Student: The target is an antibiotic biosynthesis monooxygenase from Frankiaceae.

Target sequence: MSVTVIVKFVVDPTMFGEAHRERAAEFAAVSSDGKAQGCLHHRFVAGEDHVLAVDEWESVEAFQNFFANQTEIPGLMQAAGVSAPPEVSVYQSLNSADSF

Starting antibody Fv: VH: EVKLHQSGAELVNPGASVKISCKAPGYILTRYYIEWVKQRPGHGLEWIGEILPFVGKTNYNEKFKDKATFTADTSSNTAYMQLSSLTSDDSAVYYCAKLYFDYWGQGTTVTVSS VL: DIELTQSPSSMYASLGERVTITCKASQDVNKWMNWFQQKPGKSPKTLIYHTNKLMDGVPSRFSGSGSGQDYSLIISSLEFEDMGIYYCLQISWYSSTFGGGTKLELK

Co-folded model of the target and the binder:
């Protein structure tokens, strides 16, 4: 069963957005690596004082292995204005007729 | 309310090891890094490092890389710090806290006899 | 590594006085500066996170400000229960650092 993984980065969303555009190739490389390891969907969304990576992964284990072994994320996030480590939340999908 | 509960005080011999536990609600160990902090009597606070129990990712202060080892058991909702090769300099109160340092454990006093 | 210089190391102040404690970082900490209060024999209590965000249950007389390398904790009108030691903390990936502390004594 696929899972939704939300990774919360406490950051100025304007600063993050500027870095996300300026470093698009680096963000794409990280997301491509995630895709090769079982990430089915990935996007960033902005809140008032944070940014979320909203992901879908093939399994919890696929996410755990990717995140534990990824070495480029901390440096890239620091360049985007994220200093503190993220909060991670995992959700099971609710299958329903209203899903699309 | 978030509650972090640490194991009791330890009196240990020089050169021994001690393992301090930090029990928290299950969602805390799933979502957040657990932080470890040292406070020697009459001194300030010193960051030892952190673990994200759900993933097993650890980060250590360089000063403590050879002193402290972080583990966790998500089935028991408990994070652990082991201190090795104890000396009198390791006598302190040790705290766990959850990421953003908004909630702290009650502290664990470690006394290394000399 | 980021160093924090907290000032003053100790101070005396009267009830009702405005108190300011400062924390200077060795480099830009991107507003990741927290403030804690510690009473004798107690765990630290978080007052303020991310420069100026007041924790639930902390009196509104506490506030924080700053940017870049320079941060402040302000008590607008000192009360008896505000006695204790205050610490700043910068939070970063792989390296969090506490300030040296400020002992605040009444009178």
């Amino acid at each position: 069963m696929s899972v939704t993984v939300i990774v919360k980065f406490v950051v100025d969303p304007t600063m993050f957005g500027e870095a996300h555009r300026e470093r698009a190739a680096e963000f794409a490389a990280v997301s491509s690596d995630g895709k090769a390891q079982g990430c089915l969907h990935h996007r960033f969304v902005a809140g008032e004082d944070h940014v979320l990576a909203v992901d879908e992964w093939e399994s919890v284990e696929a996410f755990q292995n990717f995140f534990a072994n990824q070495t480029e994320i901390p440096g890239l996030m620091q360049a985007a204005g994220v200093s503190a480590p993220p909060e991670v939340s995992v959700y099971q999908s609710l299958n329903s007729a209203d899903s699309f | 309310e978030v509650k972090l509960h640490q194991s009791g005080a330890e009196l240990v011999n020089p050169g021994a090891s001690v393992k301090i536990s930090c029990k928290a609600p299950g969602y805390i160990l799933t979502r957040y890094y657990i932080e470890w902090v040292k406070q020697r009597p009459g001194h300030g606070l010193e960051w030892i490092g952190e673990i994200l129990p759900f993933v097993g990712k650890t980060n250590y202060n360089e000063k403590f890389k050879d002193k402290a080892t972080f583990t966790a058991d998500t089935s028991s909702n408990t994070a652990y710090m082991q201190l090795s090769s104890l000396t009198s300099d390791d006598s302190a109160v040790y705290y766990c806290a959850k990421l953003y340092f908004d909630y702290w454990g009650q502290g664990t006093t470690v006394t290394v006899s000399s | 590594d980021i160093e924090l210089t907290q000032s003053p190391s100790s101070m005396y102040a009267s009830l009702g006085e405005r108190v300011t404690i400062t924390c200077k970082a060795s480099q830009d900490v991107n507003k990741w500066m927290n403030w804690f209060q510690q009473k004798p024999g107690k765990s630290p209590k978080t007052l303020i996170y991310h420069t100026n965000k007041l924790m639930d249950g902390v009196p509104s007389r506490f506030s924080g400000s700053g940017s870049g390398q320079d941060y402040s904790l302000i008590i607008s009108s000192l009360e008896f229960e505000d006695m204790g030691i205050y610490y700043c903390l910068q939070i970063s990936w792989y390296s969090s650092t506490f300030g040296g502390g400020t002992k605040l004594e009444l009178k």

Tutor: Every structure and binding effect we discuss is a computational prediction, not a measurement.

Student: Numbering each chain sequentially, take R to V at heavy-chain position 31. True or false: this substitution would boost affinity.

Tutor: False; predicted affinity goes down. In CDR-H1, R31 rests against target V88, and their backbones share a hydrogen bond. Valine keeps the contact without the bond, and another backbone bond, from light-chain W93 to target S83, also disappears. These losses may outweigh new light-chain contacts with target S83 and V10. The starting design remains our template, the best so far.

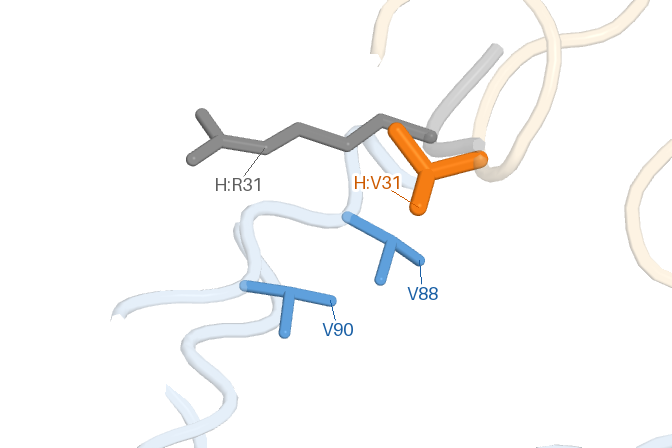
Heavy-chain R to V at position 31, with the old side chain gray, the new one orange, and target V88 and V90 blue. Dashes in these pictures mark polar contacts in a single prediction; only those that persist from model to model count as bonds in the text.

Student: Suppose I introduce K to R at light-chain position 53. What happens to binding?

Tutor: Predicted binding decreases. Both residues form a salt bridge from CDR-L2 to target D49, so the contacts don't explain the drop.

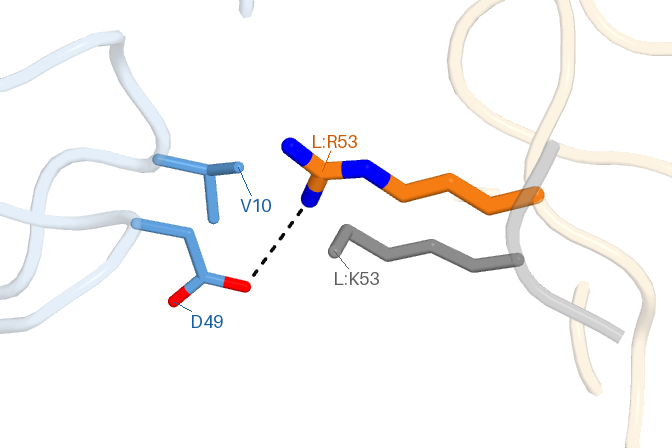
Light-chain K to R at position 53, with target V10 and D49.

Student: Should I prioritize a candidate with Y to R at heavy-chain position 100?

Tutor: No; expected binding falls sharply. This CDR-H3 tyrosine only grazes target V10, A84, P85 and E87, yet with arginine the antibody has no reliable placement. A nearby target glutamate apparently isn't enough to make a positive charge welcome.

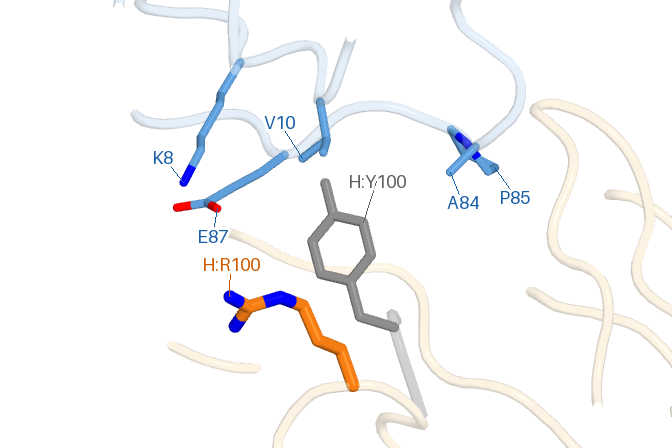
Heavy-chain Y to R at position 100, with target V10, A84, P85 and E87.

Student: True or false: E to V at heavy-chain position 50 would raise affinity.

Tutor: False; computed affinity goes far down. E50, in CDR-H2, merely brushes target P85, and the valine candidate yields no trustworthy complex. The glutamate might support the antibody's own loops, but that is conjecture.

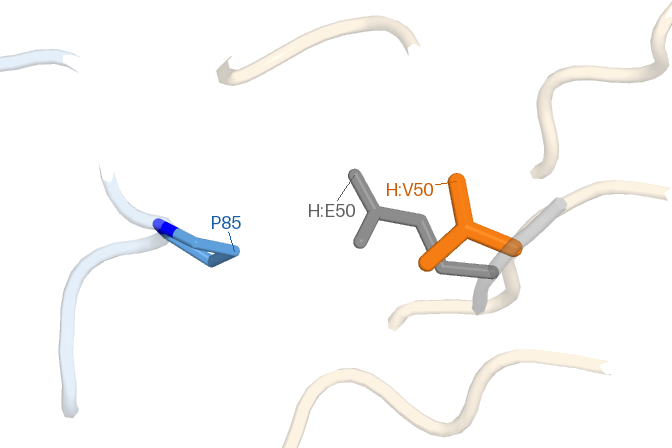
Heavy-chain E to V at position 50, with target P85.

Student: What happens if I introduce Y to L at heavy-chain position 100?

Tutor: Modelled binding decreases greatly. Tyrosine's light contacts around target P85 give way to an uncertain docking arrangement. Hydrophobicity alone seems unable to replace it.

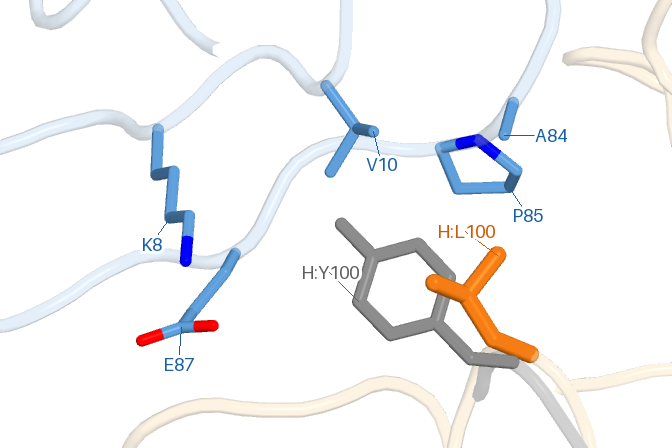
Heavy-chain Y to L at position 100, with target V10, A84, P85 and E87.

Student: Does K to R at heavy-chain position 57 deserve priority?

Tutor: Yes; predicted binding rises. The CDR-H2 lysine lies against target A68, whereas arginine hydrogen-bonds to the backbone of target F67 and Q70. Its broad guanidinium group carries several donors, which probably suits these backbone carbonyls. Light-chain Y94 also gains contacts with target G75 and Q78. This candidate becomes the template.

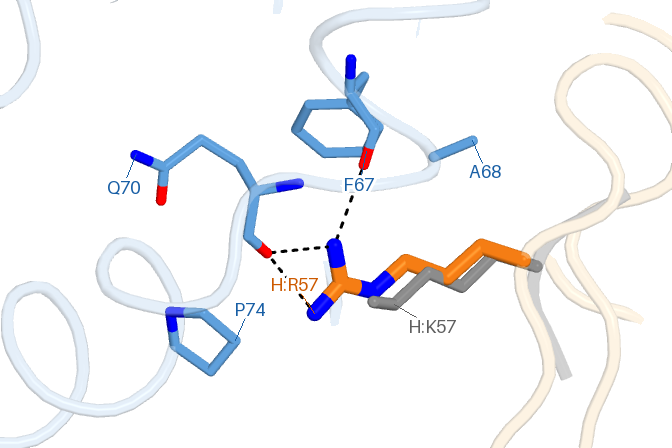
Heavy-chain K to R at position 57, with target F67, A68 and Q70.

Student: True or false: Y to L at light-chain position 94 would improve affinity.

Tutor: True, predicted affinity goes up. The CDR-L3 tyrosine touches target P74 and Q78 and hydrogen-bonds to the backbone of G75. Leucine keeps only P74, but hydrogen bonds appear from heavy-chain Y100 to target E87 and from the light-chain I91 backbone to target S83. Perhaps the smaller side chain lets the surrounding loops settle better. The template now carries both substitutions.

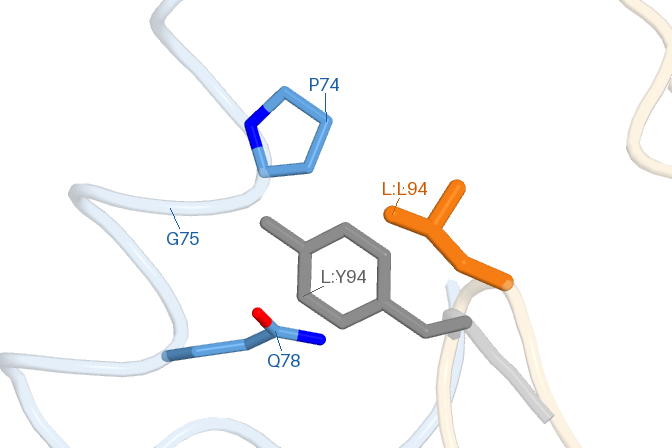
Light-chain Y to L at position 94, with target P74, G75 and Q78.

Student: Say I introduce Y to N at heavy-chain position 32. How does binding respond?

Tutor: It is predicted to decrease. The CDR-H1 tyrosine leans on target E87, which the shorter asparagine scarcely reaches. Heavy-chain Y100 also loses its hold on E87, suggesting that the ring helps organize this patch.

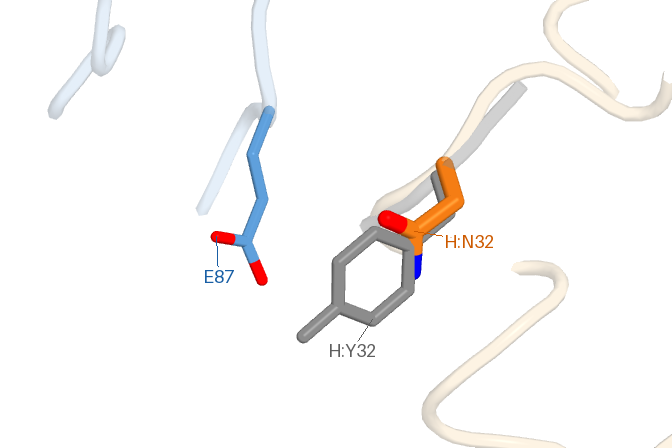
Heavy-chain Y to N at position 32, with target E87.

Student: Should I prioritize Y to N at heavy-chain position 100?

Tutor: No particular reason; computed binding is about unchanged, and the template keeps tyrosine. Y100 now sits against target V10, A84 and E87 and hydrogen-bonds to E87, while asparagine just skims A84. Those contacts therefore look dispensable, and they don't explain why asparagine is tolerated when leucine and arginine fare so badly on the earlier template.

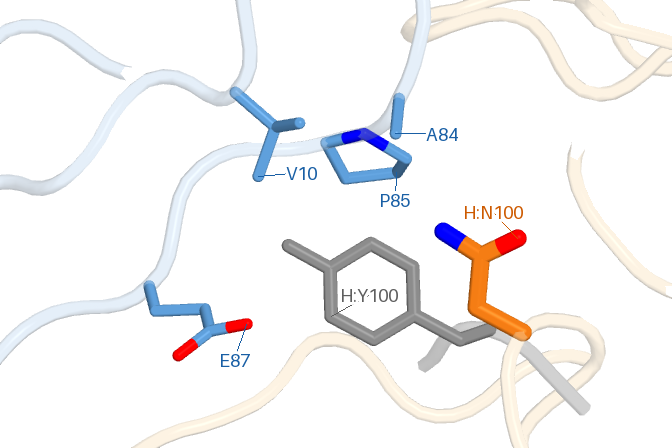
Heavy-chain Y to N at position 100, with target V10, A84 and E87.

Student: True or false: Y to R at heavy-chain position 32 would boost affinity.

Tutor: False; modelled affinity drops steeply. Arginine keeps the contact with target E87 and adds a salt bridge, but heavy-chain Y100 loses its packing and hydrogen bond there. That hardly explains so large a drop, though it shows that a new salt bridge guarantees nothing.

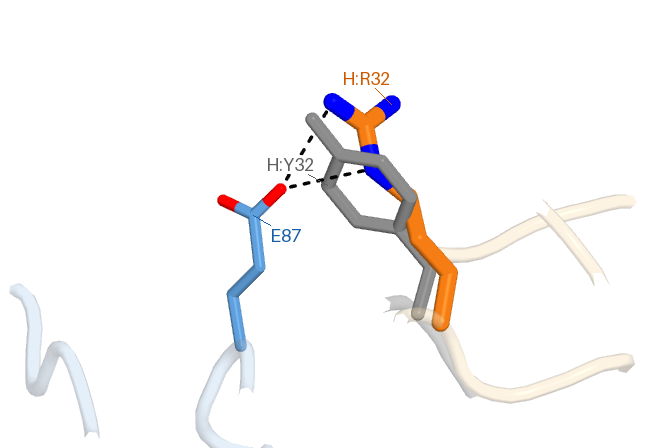
Heavy-chain Y to R at position 32, with target E87.

Student: What happens to binding with L to Q at heavy-chain position 99?

Tutor: Predicted binding stays roughly put. Like leucine, glutamine reaches from CDR-H3 to target P85, and it adds hydrogen bonds to the backbone of P85 and P86. The cost of stripping water from its amide may cancel that gain. The template keeps leucine.

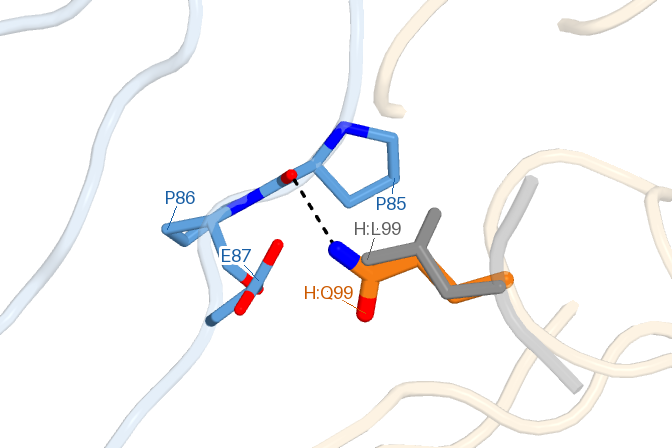
Heavy-chain L to Q at position 99, with target P85 and P86.

Student: Is Y to P at heavy-chain position 100 worth prioritizing?

Tutor: No; expected binding falls a long way. Proline gives up tyrosine's contacts with target V10, A84 and E87 and makes no lasting ones. Since asparagine loses most of them harmlessly, the likelier problem is proline's constrained backbone distorting CDR-H3.

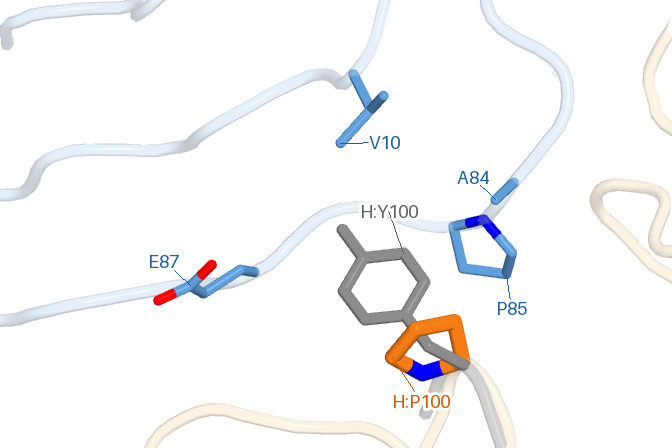
Heavy-chain Y to P at position 100, with target V10, A84 and E87.

Student: True or false: L to R at heavy-chain position 99 would increase affinity.

Tutor: False; predicted affinity plunges. Leucine rests on target P85, while the arginine candidate finds no convincing fit. Glutamine is tolerated here, so I suspect charge or extra length more than polarity.

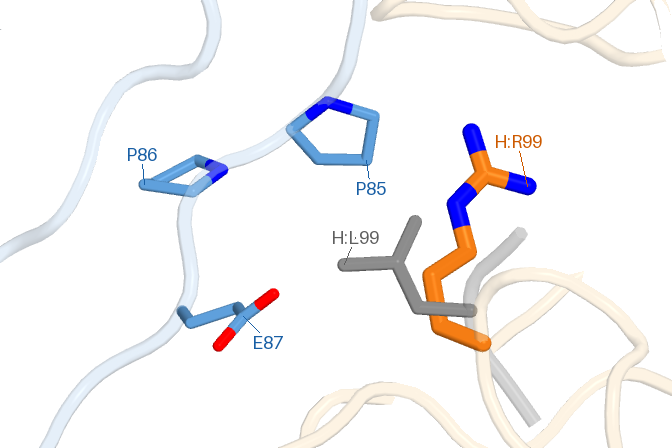
Heavy-chain L to R at position 99, with target P85, P86 and E87.

Student: Suppose I introduce Y to I at heavy-chain position 33. What follows?

Tutor: Computed binding decreases sharply. This CDR-H1 tyrosine also lies against target P85, and with isoleucine the complex is too uncertain to read. Aromatic faces pair well with proline rings, and a branched side chain may be a poor replacement.

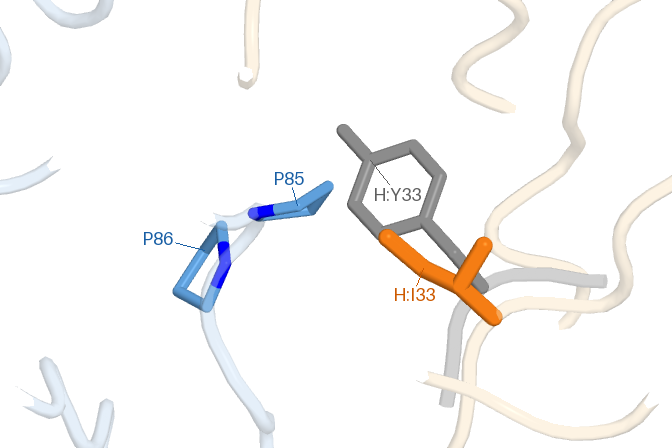
Heavy-chain Y to I at position 33, with target P85 and P86.

Student: Should I favor a candidate with Y to W at heavy-chain position 32?

Tutor: No; predicted binding falls heavily. Tryptophan still meets target E87, but heavy-chain F54 loses target V88, and light-chain I91 loses its hydrogen bond to target S83. The larger ring may shift the interface. Given asparagine and arginine too, this position seems to need tyrosine's particular shape.

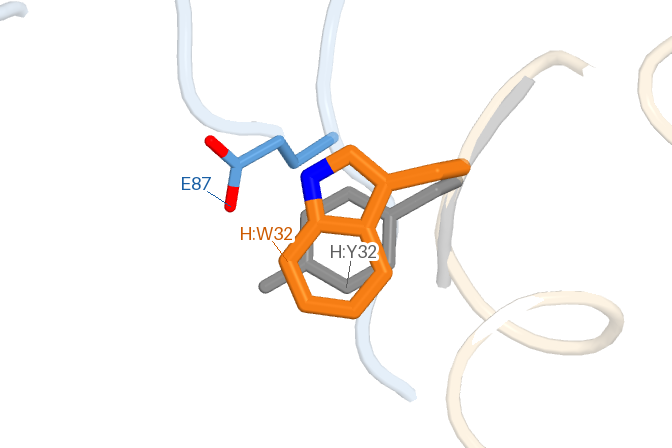
Heavy-chain Y to W at position 32, with target E87.

Student: True or false: R to H at heavy-chain position 57 would boost affinity.

Tutor: False; modelled affinity stays about level. Histidine trades arginine's hydrogen bonds to the backbone of target F67 and Q70 for packing against F67 and A68, apparently an even exchange. The template keeps arginine.

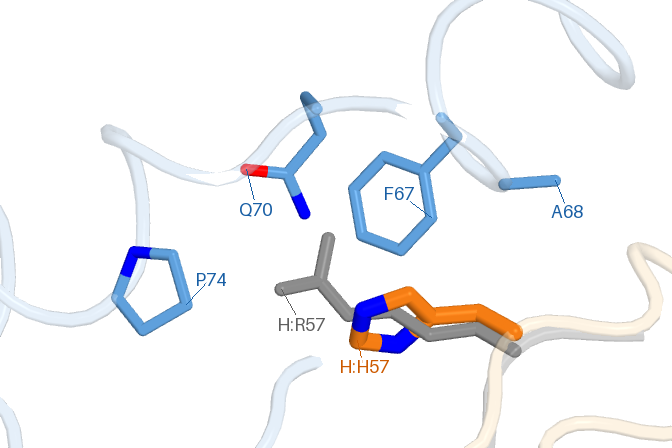
Heavy-chain R to H at position 57, with target F67, A68 and Q70.

Student: What happens if I introduce R to K at heavy-chain position 31?

Tutor: Predicted binding increases. Lysine preserves arginine's backbone hydrogen bond with target V88, the one valine loses, and adds packing and a salt bridge with target E87. It probably helps because it engages that glutamate without costing other contacts. This candidate becomes the template.

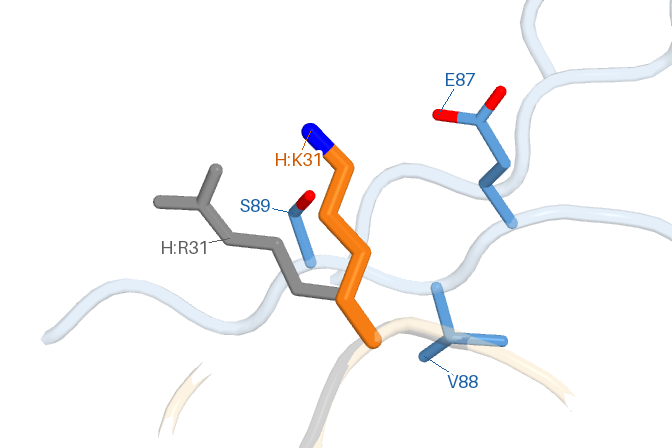
Heavy-chain R to K at position 31, with target E87 and V88.

Student: Should I prioritize R to F at heavy-chain position 57?

Tutor: No; expected binding falls steeply. Phenylalanine cannot make arginine's hydrogen bonds to target F67 and Q70, and no dependable complex emerges. Histidine's ring is tolerated, so the trouble may be the loss of polarity.

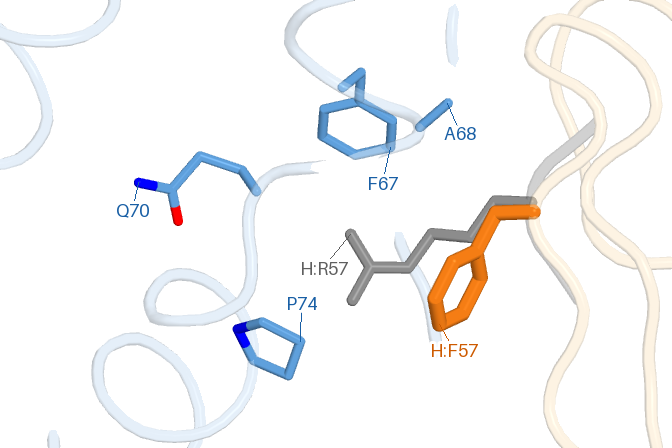
Heavy-chain R to F at position 57, with target F67, A68 and Q70.

Student: Which design is best overall?

Tutor: The template combining K to R at heavy-chain position 57, Y to L at light-chain position 94 and R to K at heavy-chain position 31. Its predicted binding is far better than the starting design's, and its interface is modelled with confidence.

Its sequence: VH: EVKLHQSGAELVNPGASVKISCKAPGYILTKYYIEWVKQRPGHGLEWIGEILPFVGRTNYNEKFKDKATFTADTSSNTAYMQLSSLTSDDSAVYYCAKLYFDYWGQGTTVTVSS VL: DIELTQSPSSMYASLGERVTITCKASQDVNKWMNWFQQKPGKSPKTLIYHTNKLMDGVPSRFSGSGSGQDYSLIISSLEFEDMGIYYCLQISWLSSTFGGGTKLELK

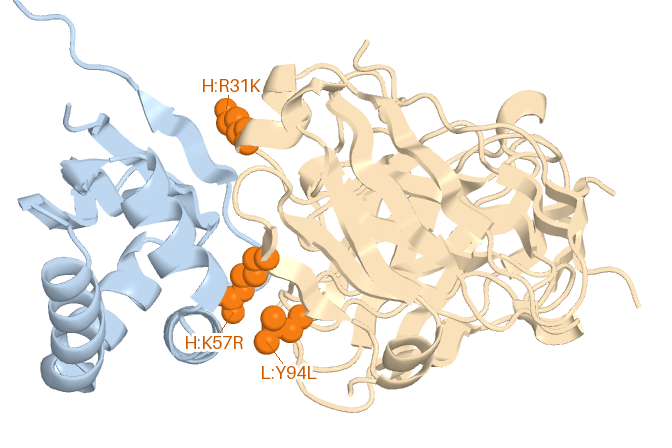
The whole final complex, with the target pale blue, the binder pale orange, and side chains that differ from the start as orange spheres.

Student: So what does this target want from a binder?

Tutor: The predictions favor a close fit along target S83 to V88. On the heavy chain, that means lysine at 31 for target E87 and V88, tyrosine at 32 against E87, and tyrosine at 33 with leucine or glutamine at 99 against P85. Heavy-chain position 100 accepts tyrosine or asparagine, and 57 favors arginine or histidine beside target F67. On the light chain, leucine is preferred to tyrosine at 94, against target P74.

Heavy-chain F54 and light-chain W93 make broad, largely hydrophobic contacts, around target F63 and M77 respectively. They look like anchors, though no candidate tests them.

The predictions disfavor the heavy-chain substitutions that put valine at 31 or 50, asparagine, arginine or tryptophan at 32, isoleucine at 33, phenylalanine at 57, arginine at 99, or arginine, leucine or proline at 100. They also disfavor arginine at light-chain 53. Even beside an acidic target residue, they reward positive charge only where the side chain appears to fit.